# Side-chain replacements in a minibinder for a DUF1653 protein

Target, a DUF1653 domain-containing protein from an unclassified cyanobacterium: MSFFKPSEIVCLDNQNRSLYCEIIDVITQQNKCWVRPLMLVNFIQQDQYEKAVKNIDDLRHTSDLLWSTNCFRPVFDTEYITFCGQLPEFEFDDKKILTAKKTLRHFIQDLWLFNSK

Starting binder, 71 residues: NDKEVIIPDEQGNLVILTIFRDEPTGKYRLRLYIISPNGVTKLEGPPEEVLSRVSPPLAEIIRRIIERYAQ

This is the structural model for those sequences.
């Protein structure tokens, strides 16, 4: 049933945003994945069939996330490598880390509200 | 140093867990912010004290995280 394993890359999609994460652990009895965020890819809709990358936020030094296994889609390495190469070189800057944590929290809050029917 | 984990709980709250070392004692402590429609609740202290104040499913998740983080 479950196909996810530690170290695999998975994604949470909400509207025109995709959060790429690495699996740390799968907690099967609670149907949760413990993941480490890597980046948030923000798209803009070009037309009804195509999206373009607007920007990519580096989230590698933010918070881990525990989230329902069923919400993740698997990601092939080629997809991830394509976007990872577009990340700017990361600097360890407290303001940038705080901004990244805010970005992650806003995405998660929006995802949480969307999924709370 | 600190480990932060975002966890939705079974009651519809969003929990922000921080695991950190109390430097004088070297022991791990937990800080939880529980975000609900009614506001934010903060719990902080030694793990077993904090975990006794949360639901059993959430406590089990957090114990799993602590176990792996403390390796």
């Amino acid at each position: 049933m479950s196909f996810f394993k530690p170290s695999e890359i998975v994604c949470l999609d909400n509207q025109n945003r995709s959060l790429y994460c690495e699996i740390i652990d799968v907690i099967t009895q609670q149907n949760k994945c413990w993941v480490r965020p890597l980046m948030l890819v923000n798209f803009i809709q070009q037309d009804q069939y195509e999206k373009a990358v607007k920007n990519i936020d580096d989230l590698r030094h933010t918070s881990d996330l525990l989230w329902s296994t069923n919400c993740f889609r698997p990601v092939f390495d080629t997809e991830y490598i394509t976007f990872c190469g577009q990340l700017p070189e990361f600097e360890f800057d407290d303001k940038k880390i705080l901004t990244a944590k805010k970005t992650l929290r806003h995405f998660i809050q929006d995802l949480w509200l969307f999924n709370s029917k | 140093n600190d480990k932060e984990v975002i966890i939705p709980d079974e009651q519809g709250n969003l929990v922000i867990l921080t695991i950190f070392r109390d430097e004088p004692t070297g022991k791990y402590r937990l800080r939880l912010y529980i975000i609900s429609p009614n506001g934010v609740t903060k719990l902080e202290g030694p793990p077993e004290e904090v975990l006794s104040r949360v639901s059993p499913p959430l406590a089990e998740i957090i114990r799993r995280i602590i176990e792996r983080y403390a390796q």

The binder's first strand pairs with the target strand at Asp64 and Leu66, near a target helix bearing Lys101, Ile108 and Trp112. Its second helix lies across the target's Ile24, Asp25, Gln30 and Trp34.

All structures and binding effects here are computed, and none has been tested experimentally. Each design modifies the template, the best binder so far, and is compared with it. Replaced residues always belong to the binder.

## Design 1: proline 37 to lysine

Pro37 sits in a loop without lasting target contact. What does a positive charge do here?

Prediction: Essentially no change, so the template stays. Lys37 finds no steady partner either.

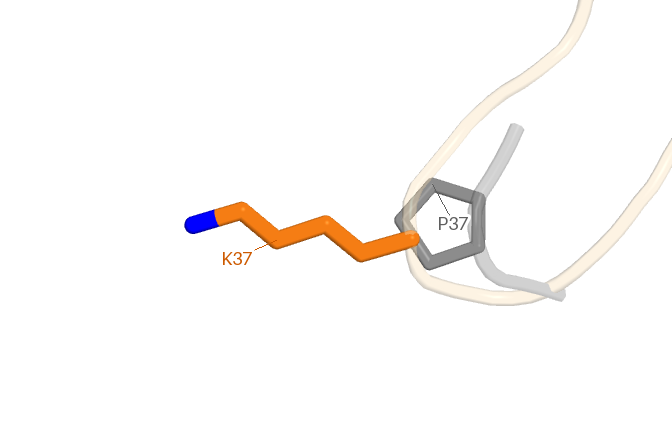
Proline 37 to lysine, with no target residue near enough to draw; close-ups show old side chains gray, new ones orange and target residues blue. Throughout, dashed lines are the polar contacts of just the one model drawn; the text follows the consensus of the predictions, so the two can differ.

## Design 2: asparagine 13 to glutamine, isoleucine 65 to tyrosine, arginine 68 to serine

Asn13 grazes the target's Trp112. In the second helix, Ile65 meets the target's Trp34 and Leu66, while Arg68 reaches Ile24, Asp25 and Trp34. How does this combination fare?

Prediction: It comes out behind and is dropped. Gln13 remains marginal, Tyr65 trades the target's Leu66 for Asp64, and Ser68 retains only Trp34. Reduced coverage may be responsible, but no replacement is isolated.

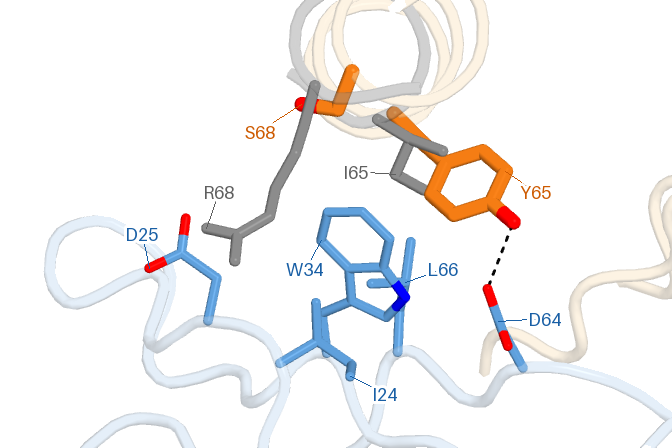
Isoleucine 65 to tyrosine and arginine 68 to serine, beside target Ile24, Trp34 and Leu66.

## Design 3: valine 5 to alanine, glutamate 60 to arginine, arginine 68 to tyrosine

Val5, in the first strand, touches the target's Asp64, and Glu60 brushes Gln30. Arg68 covers the target's Ile24, Asp25 and Trp34, hydrogen-bonding to Ile24's backbone. What follows from replacing all three?

Prediction: A gain, making this the template. Ala5 and Arg60 keep their predecessors' contacts. Tyr68 gives up the hydrogen bond and Asp25 but rests against Ile24 and Trp34, nonpolar partners suited to a ring. The binder's Ile6 also reaches the target's Ile108. This design alone cannot apportion credit.

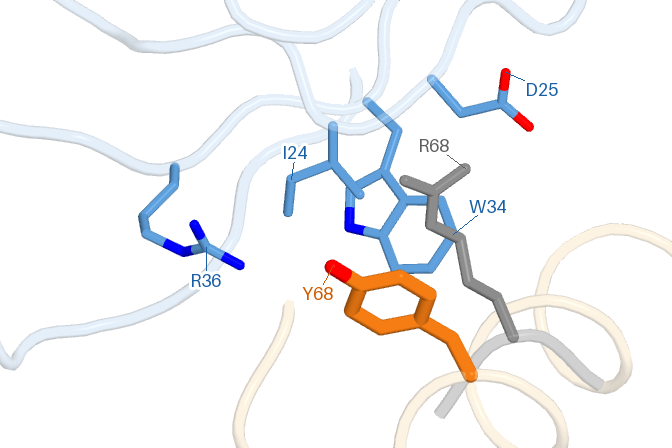
Arginine 68 to tyrosine, with target Ile24, Asp25 and Trp34.

## Design 4: asparagine 13 to leucine, leucine 14 to tyrosine, tyrosine 68 to isoleucine

In the second strand, Asn13 skims the target's Trp112, and Leu14 contacts Ile108 and Trp112. Tyr68 lies against the target's Ile24 and Trp34. Does the binder benefit?

Prediction: It falls far behind and is discarded. Leu13 stays peripheral, Tyr14 exchanges the target's Trp112 for Gln109, and Ile68 exchanges Ile24 for Asp25. Trading nonpolar partners for polar ones could explain the loss, though the effects are inseparable.

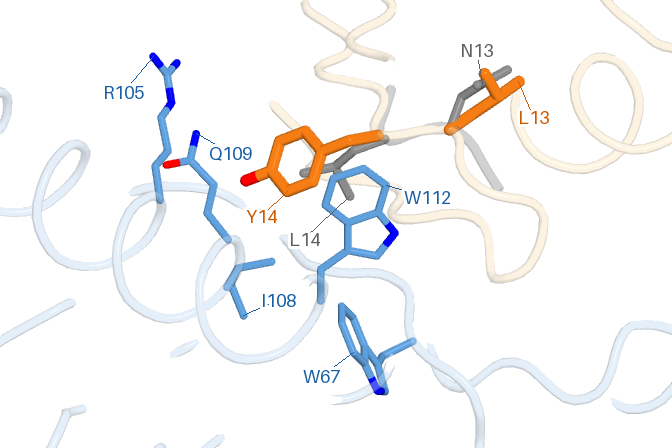
Asparagine 13 to leucine and leucine 14 to tyrosine, near target Ile108, Gln109 and Trp112.

## Design 5: alanine 5 to valine

Ala5 touches the target's Asp64. What happens when the starting residue returns?

Prediction: A large loss, so alanine stays. Val5 still touches Asp64, but the binder's Ile61 loses the target's Lys32 and Leu66. The branched side chain may disturb how the binder seats, suggesting that alanine contributed to design 3's gain.

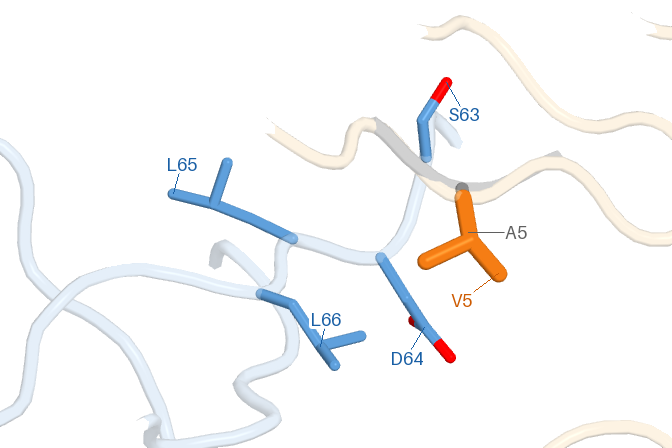
Alanine 5 to valine, alongside target Ser63 through Leu66.

## Design 6: arginine 64 to glutamine

Arg64, in the second helix, forms a salt bridge with the target's Asp25. Does its charge matter?

Prediction: The designs come out about level, and arginine remains. Gln64 hydrogen-bonds to Asp25, apparently an adequate substitute.

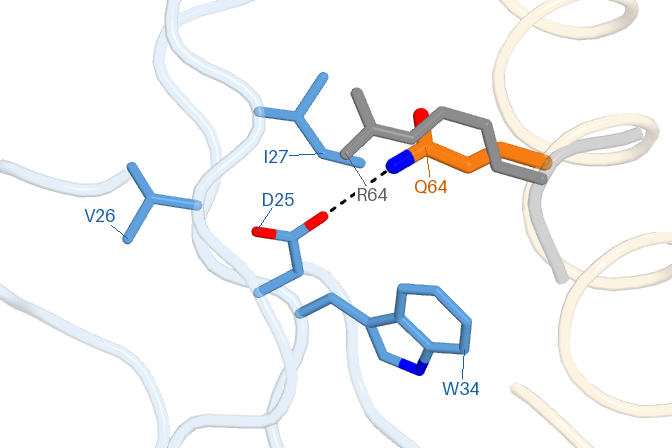
Arginine 64 to glutamine, near target Asp25 and Ile27.

## Design 7: tyrosine 69 to asparagine

Near the end of the second helix, Tyr69 contacts the target's Trp34 and hydrogen-bonds to Asp64. How does a smaller polar residue compare?

Prediction: By the model, this design is less likely to bind, so tyrosine stays. Asn69 makes no stable target contact, probably because it lacks the ring's reach.

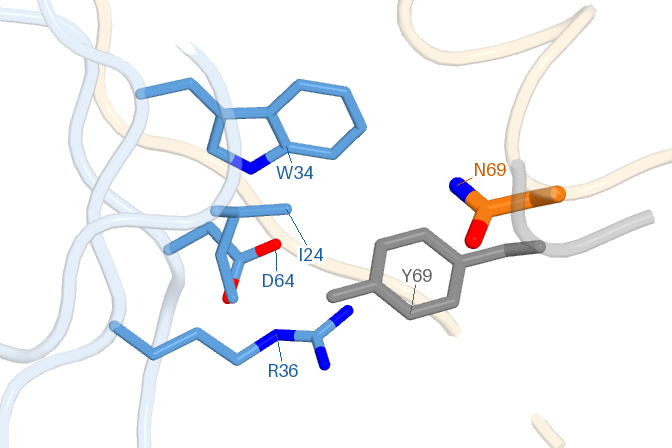
Tyrosine 69 to asparagine, with target Trp34 and Asp64.

## Design 8: proline 57 to isoleucine

The backbone of Pro57, in the second helix, hydrogen-bonds to the target's Gln30. What does isoleucine change?

Prediction: Little, and the template stands. Ile57 only brushes Gln30, so the lost bond seems dispensable.

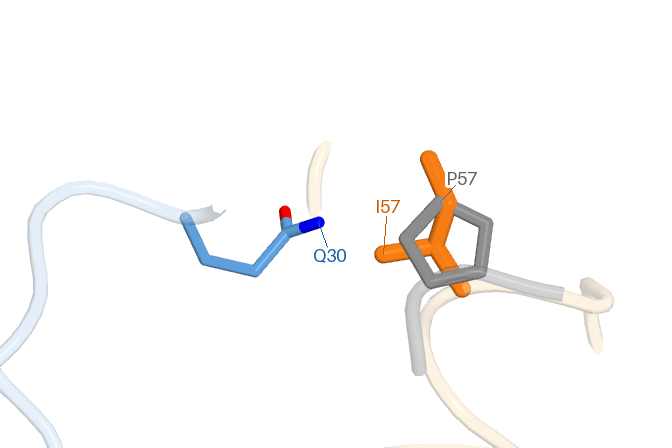
Proline 57 to isoleucine, beside target Gln30.

## Design 9: glutamate 4 to aspartate

Glu4, in the first strand, hydrogen-bonds to the target's Ser63, pairs with Asp64's backbone and forms salt bridges with Lys101 and Arg105. What is the effect of shortening it?

Prediction: No clear gain or loss, and glutamate remains. Asp4 loses the bonds to Ser63 and Arg105 but keeps the pairing and the Lys101 bridge, which may suffice.

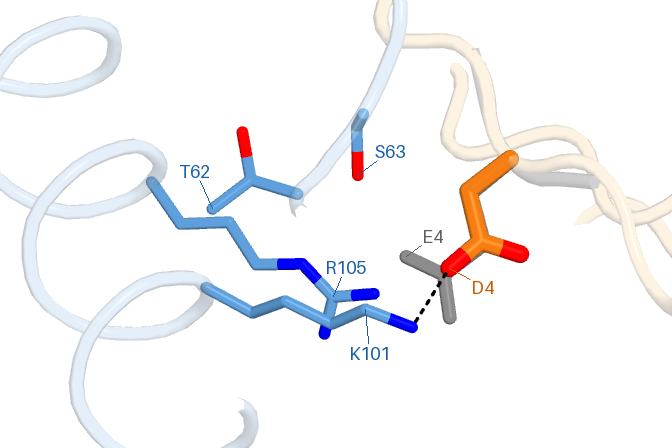
Glutamate 4 to aspartate, with target Ser63, Lys101 and Arg105.

## Design 10: isoleucine 6 to leucine, glutamine 11 to lysine, isoleucine 61 to tyrosine

Ile6 pairs with the target strand and nestles among Ser63, Leu65, Leu104 and Ile108. Gln11, in a loop, has no steady partner, while Ile61 meets the target's Gln30, Lys32 and Leu66. Where does this design land?

Prediction: Behind the template, which stays. Leu6 keeps the pairing but shifts from the target's Ser63 and Leu65 toward Arg105. Lys11 remains free, and Tyr61 adds the target's Ile27 and a hydrogen bond to Gln30. A poorer fit at position 6 is plausible but unproven.

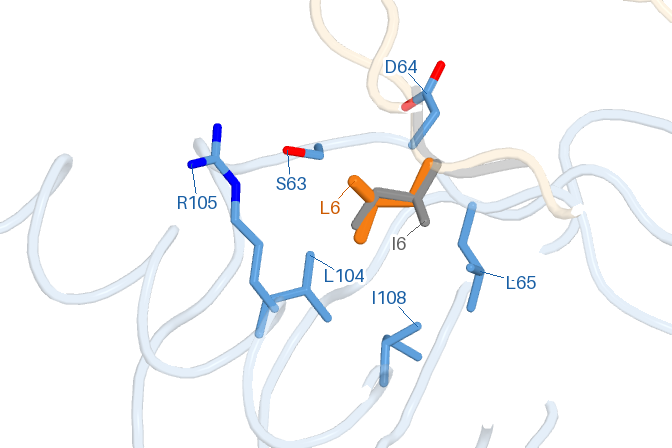
Isoleucine 6 to leucine, among target Leu65, Leu104, Arg105 and Ile108.

## Design 11: isoleucine 65 to leucine

Ile65 rests against the target's Trp34. Does moving the side chain's branch make a difference?

Prediction: A loss, so isoleucine is kept. Leu65 touches both Trp34 and Leu66 of the target, but the binder's Ile61, Tyr68 and Tyr69 each lose contact elsewhere. Its shape may unsettle the helix's fit.

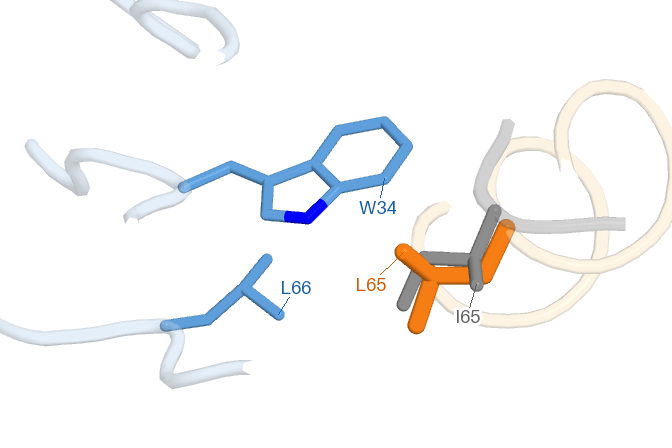
Isoleucine 65 to leucine, against target Trp34 and Leu66.

## Design 12: proline 8 to leucine

Pro8, in the first strand, touches the target's Trp67. How does leucine fare here?

Prediction: It comes out ahead and becomes the template. Leu8 keeps Trp67, and its backbone hydrogen-bonds to the target's Lys32 and to Leu66's backbone. Proline lacks an amide hydrogen, so replacing it probably lets the strand pairing extend. The binder's Ile35 also gains the target's Trp112.

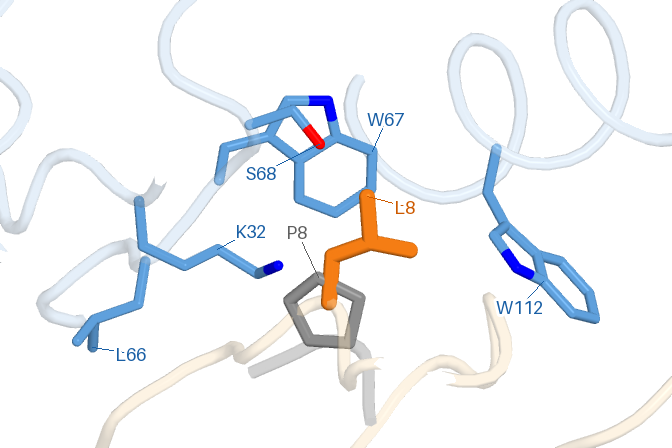
Proline 8 to leucine, with target Lys32, Leu66 and Trp67.

## Design 13: serine 36 to histidine

Ser36, in the third strand, grazes the target's Trp112. What does a ring do here?

Prediction: The result is about even, and serine stays. His36 has no lasting target contact, and there was little to lose.

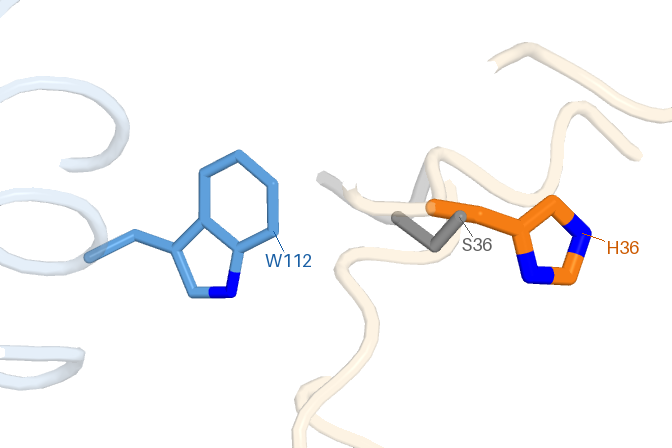
Serine 36 to histidine, near target Trp112.

## Design 14: arginine 64 to lysine

Arg64 bridges to the target's Asp25 and leans on Ile27. How does another positive residue compare?

Prediction: Binding is about equally likely by the model, and arginine remains. Lys64 preserves both interactions. Together with glutamine's result, this suggests several long polar residues can serve.

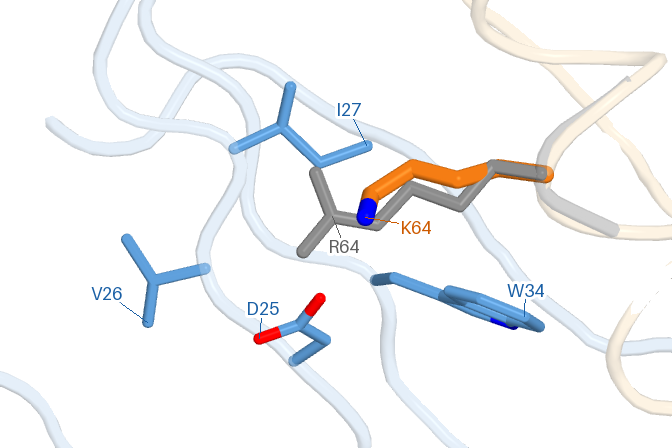
Arginine 64 to lysine, with target Asp25 and Ile27.

## Design 15: tyrosine 68 to phenylalanine

Tyr68 covers the target's Ile24 and Trp34. Does its hydroxyl matter?

Prediction: Removing it makes little difference, and the template holds. Phe68 keeps both partners, implying that the ring supplies the contact.

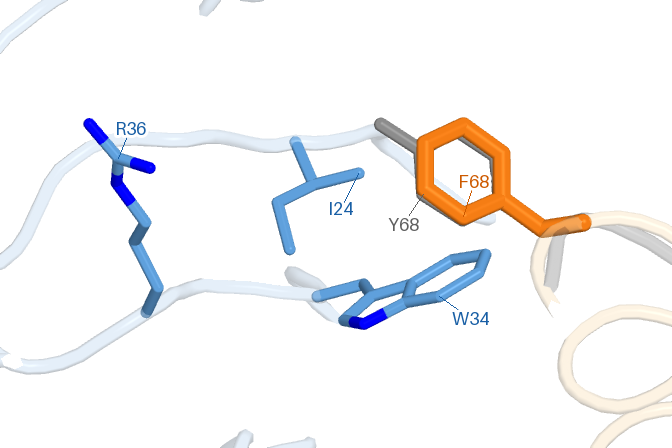
Tyrosine 68 to phenylalanine, against target Ile24 and Trp34.

## Design 16: alanine 5 to isoleucine, leucine 8 to threonine, proline 57 to leucine

Ala5 touches the target's Asp64, Leu8 engages Lys32, Leu66 and Trp67, and Pro57 bonds to Gln30. What is the joint effect?

Prediction: The design is much less likely to bind and is dropped. Ile5 retains Asp64, Thr8 keeps leucine's contacts while adding a hydrogen bond to Lys32, and Leu57 merely skims Gln30. The binder's Glu4 loses the target's Lys101. Valine's earlier result makes bulk at position 5 a suspect, although it is not isolated here.

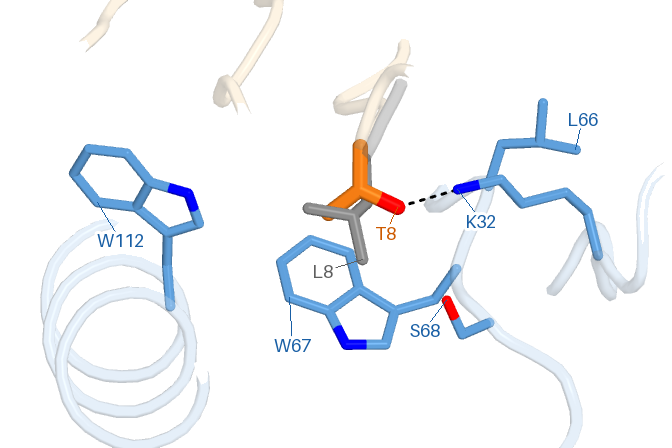
Leucine 8 to threonine, with target Lys32, Leu66 and Trp67.

## Design 17: isoleucine 7 to valine

Ile7, in the first strand, contacts the target's Leu66. What does trimming it do?

Prediction: Neither comes out clearly ahead, so isoleucine stays. Val7 still reaches Leu66, apparently without needing the extra carbon.

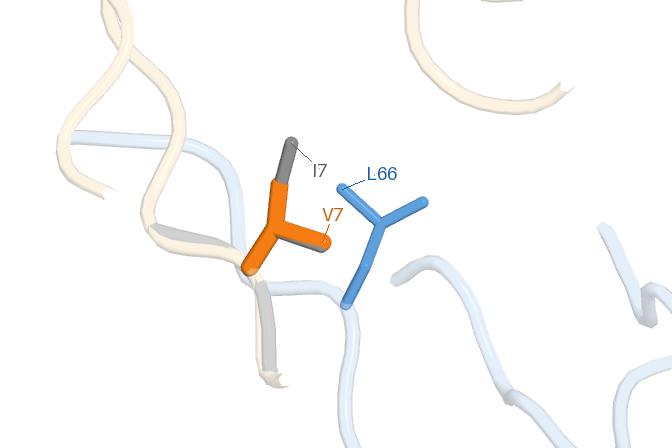
Isoleucine 7 to valine, beside target Leu66.

## Design 18: arginine 60 to lysine

Arg60, in the second helix, lightly touches the target's Gln30. Does lysine alter the outlook?

Prediction: Not appreciably, and arginine is kept. Lys60 hydrogen-bonds to the target's Gln29, but this peripheral bond seems to add little.

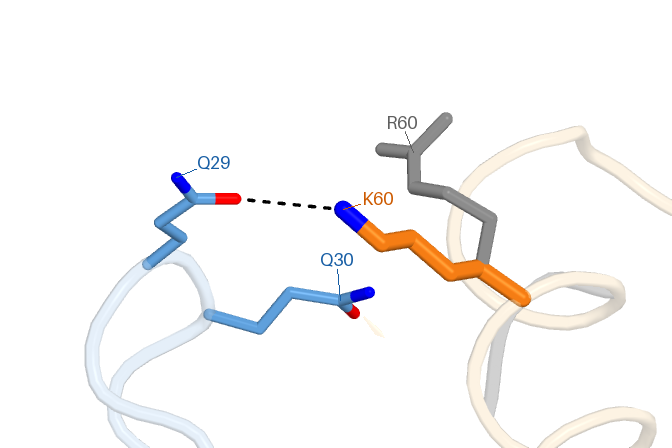
Arginine 60 to lysine, near target Gln29 and Gln30.

## The resulting binder

Design 12 is the best overall, far ahead of the starting binder in the prediction and with a confidently modelled interface. It carries valine 5 to alanine, proline 8 to leucine, glutamate 60 to arginine and arginine 68 to tyrosine.

Final sequence: NDKEAIILDEQGNLVILTIFRDEPTGKYRLRLYIISPNGVTKLEGPPEEVLSRVSPPLARIIRRIIEYYAQ

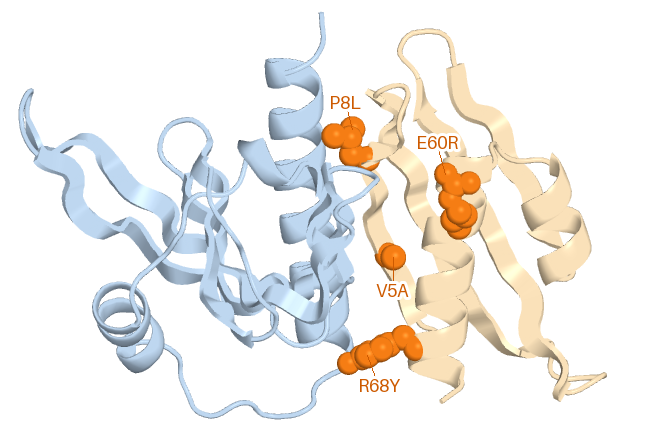
The final complex, with the target pale blue, the binder pale orange and side chains that differ from the start as orange spheres.

## What this target wants

The predictions favor a binder strand paired with the target's Asp64 and Leu66. That strand does best with a small alanine at position 5, isoleucine at 6 facing the target's Leu65, Leu104 and Ile108, and leucine at 8 offering a backbone amide. Either acidic residue serves at 4, and isoleucine or valine at 7.

In the binder's helix, the model favors Ile65, an aromatic ring at 68 and Tyr69, all around the target's Trp34. Position 64 accepts arginine, lysine or glutamine opposite the target's Asp25, while the single replacements at 36, 37, 57 and 60 matter little.

The predictions argue against branched bulk at 5, proline at 8, leucine at 65 and asparagine at 69. Evidence for keeping the binder's Ile6, Leu14 and Ile61, and for needing a ring at 68, is weaker because it comes from combined replacements.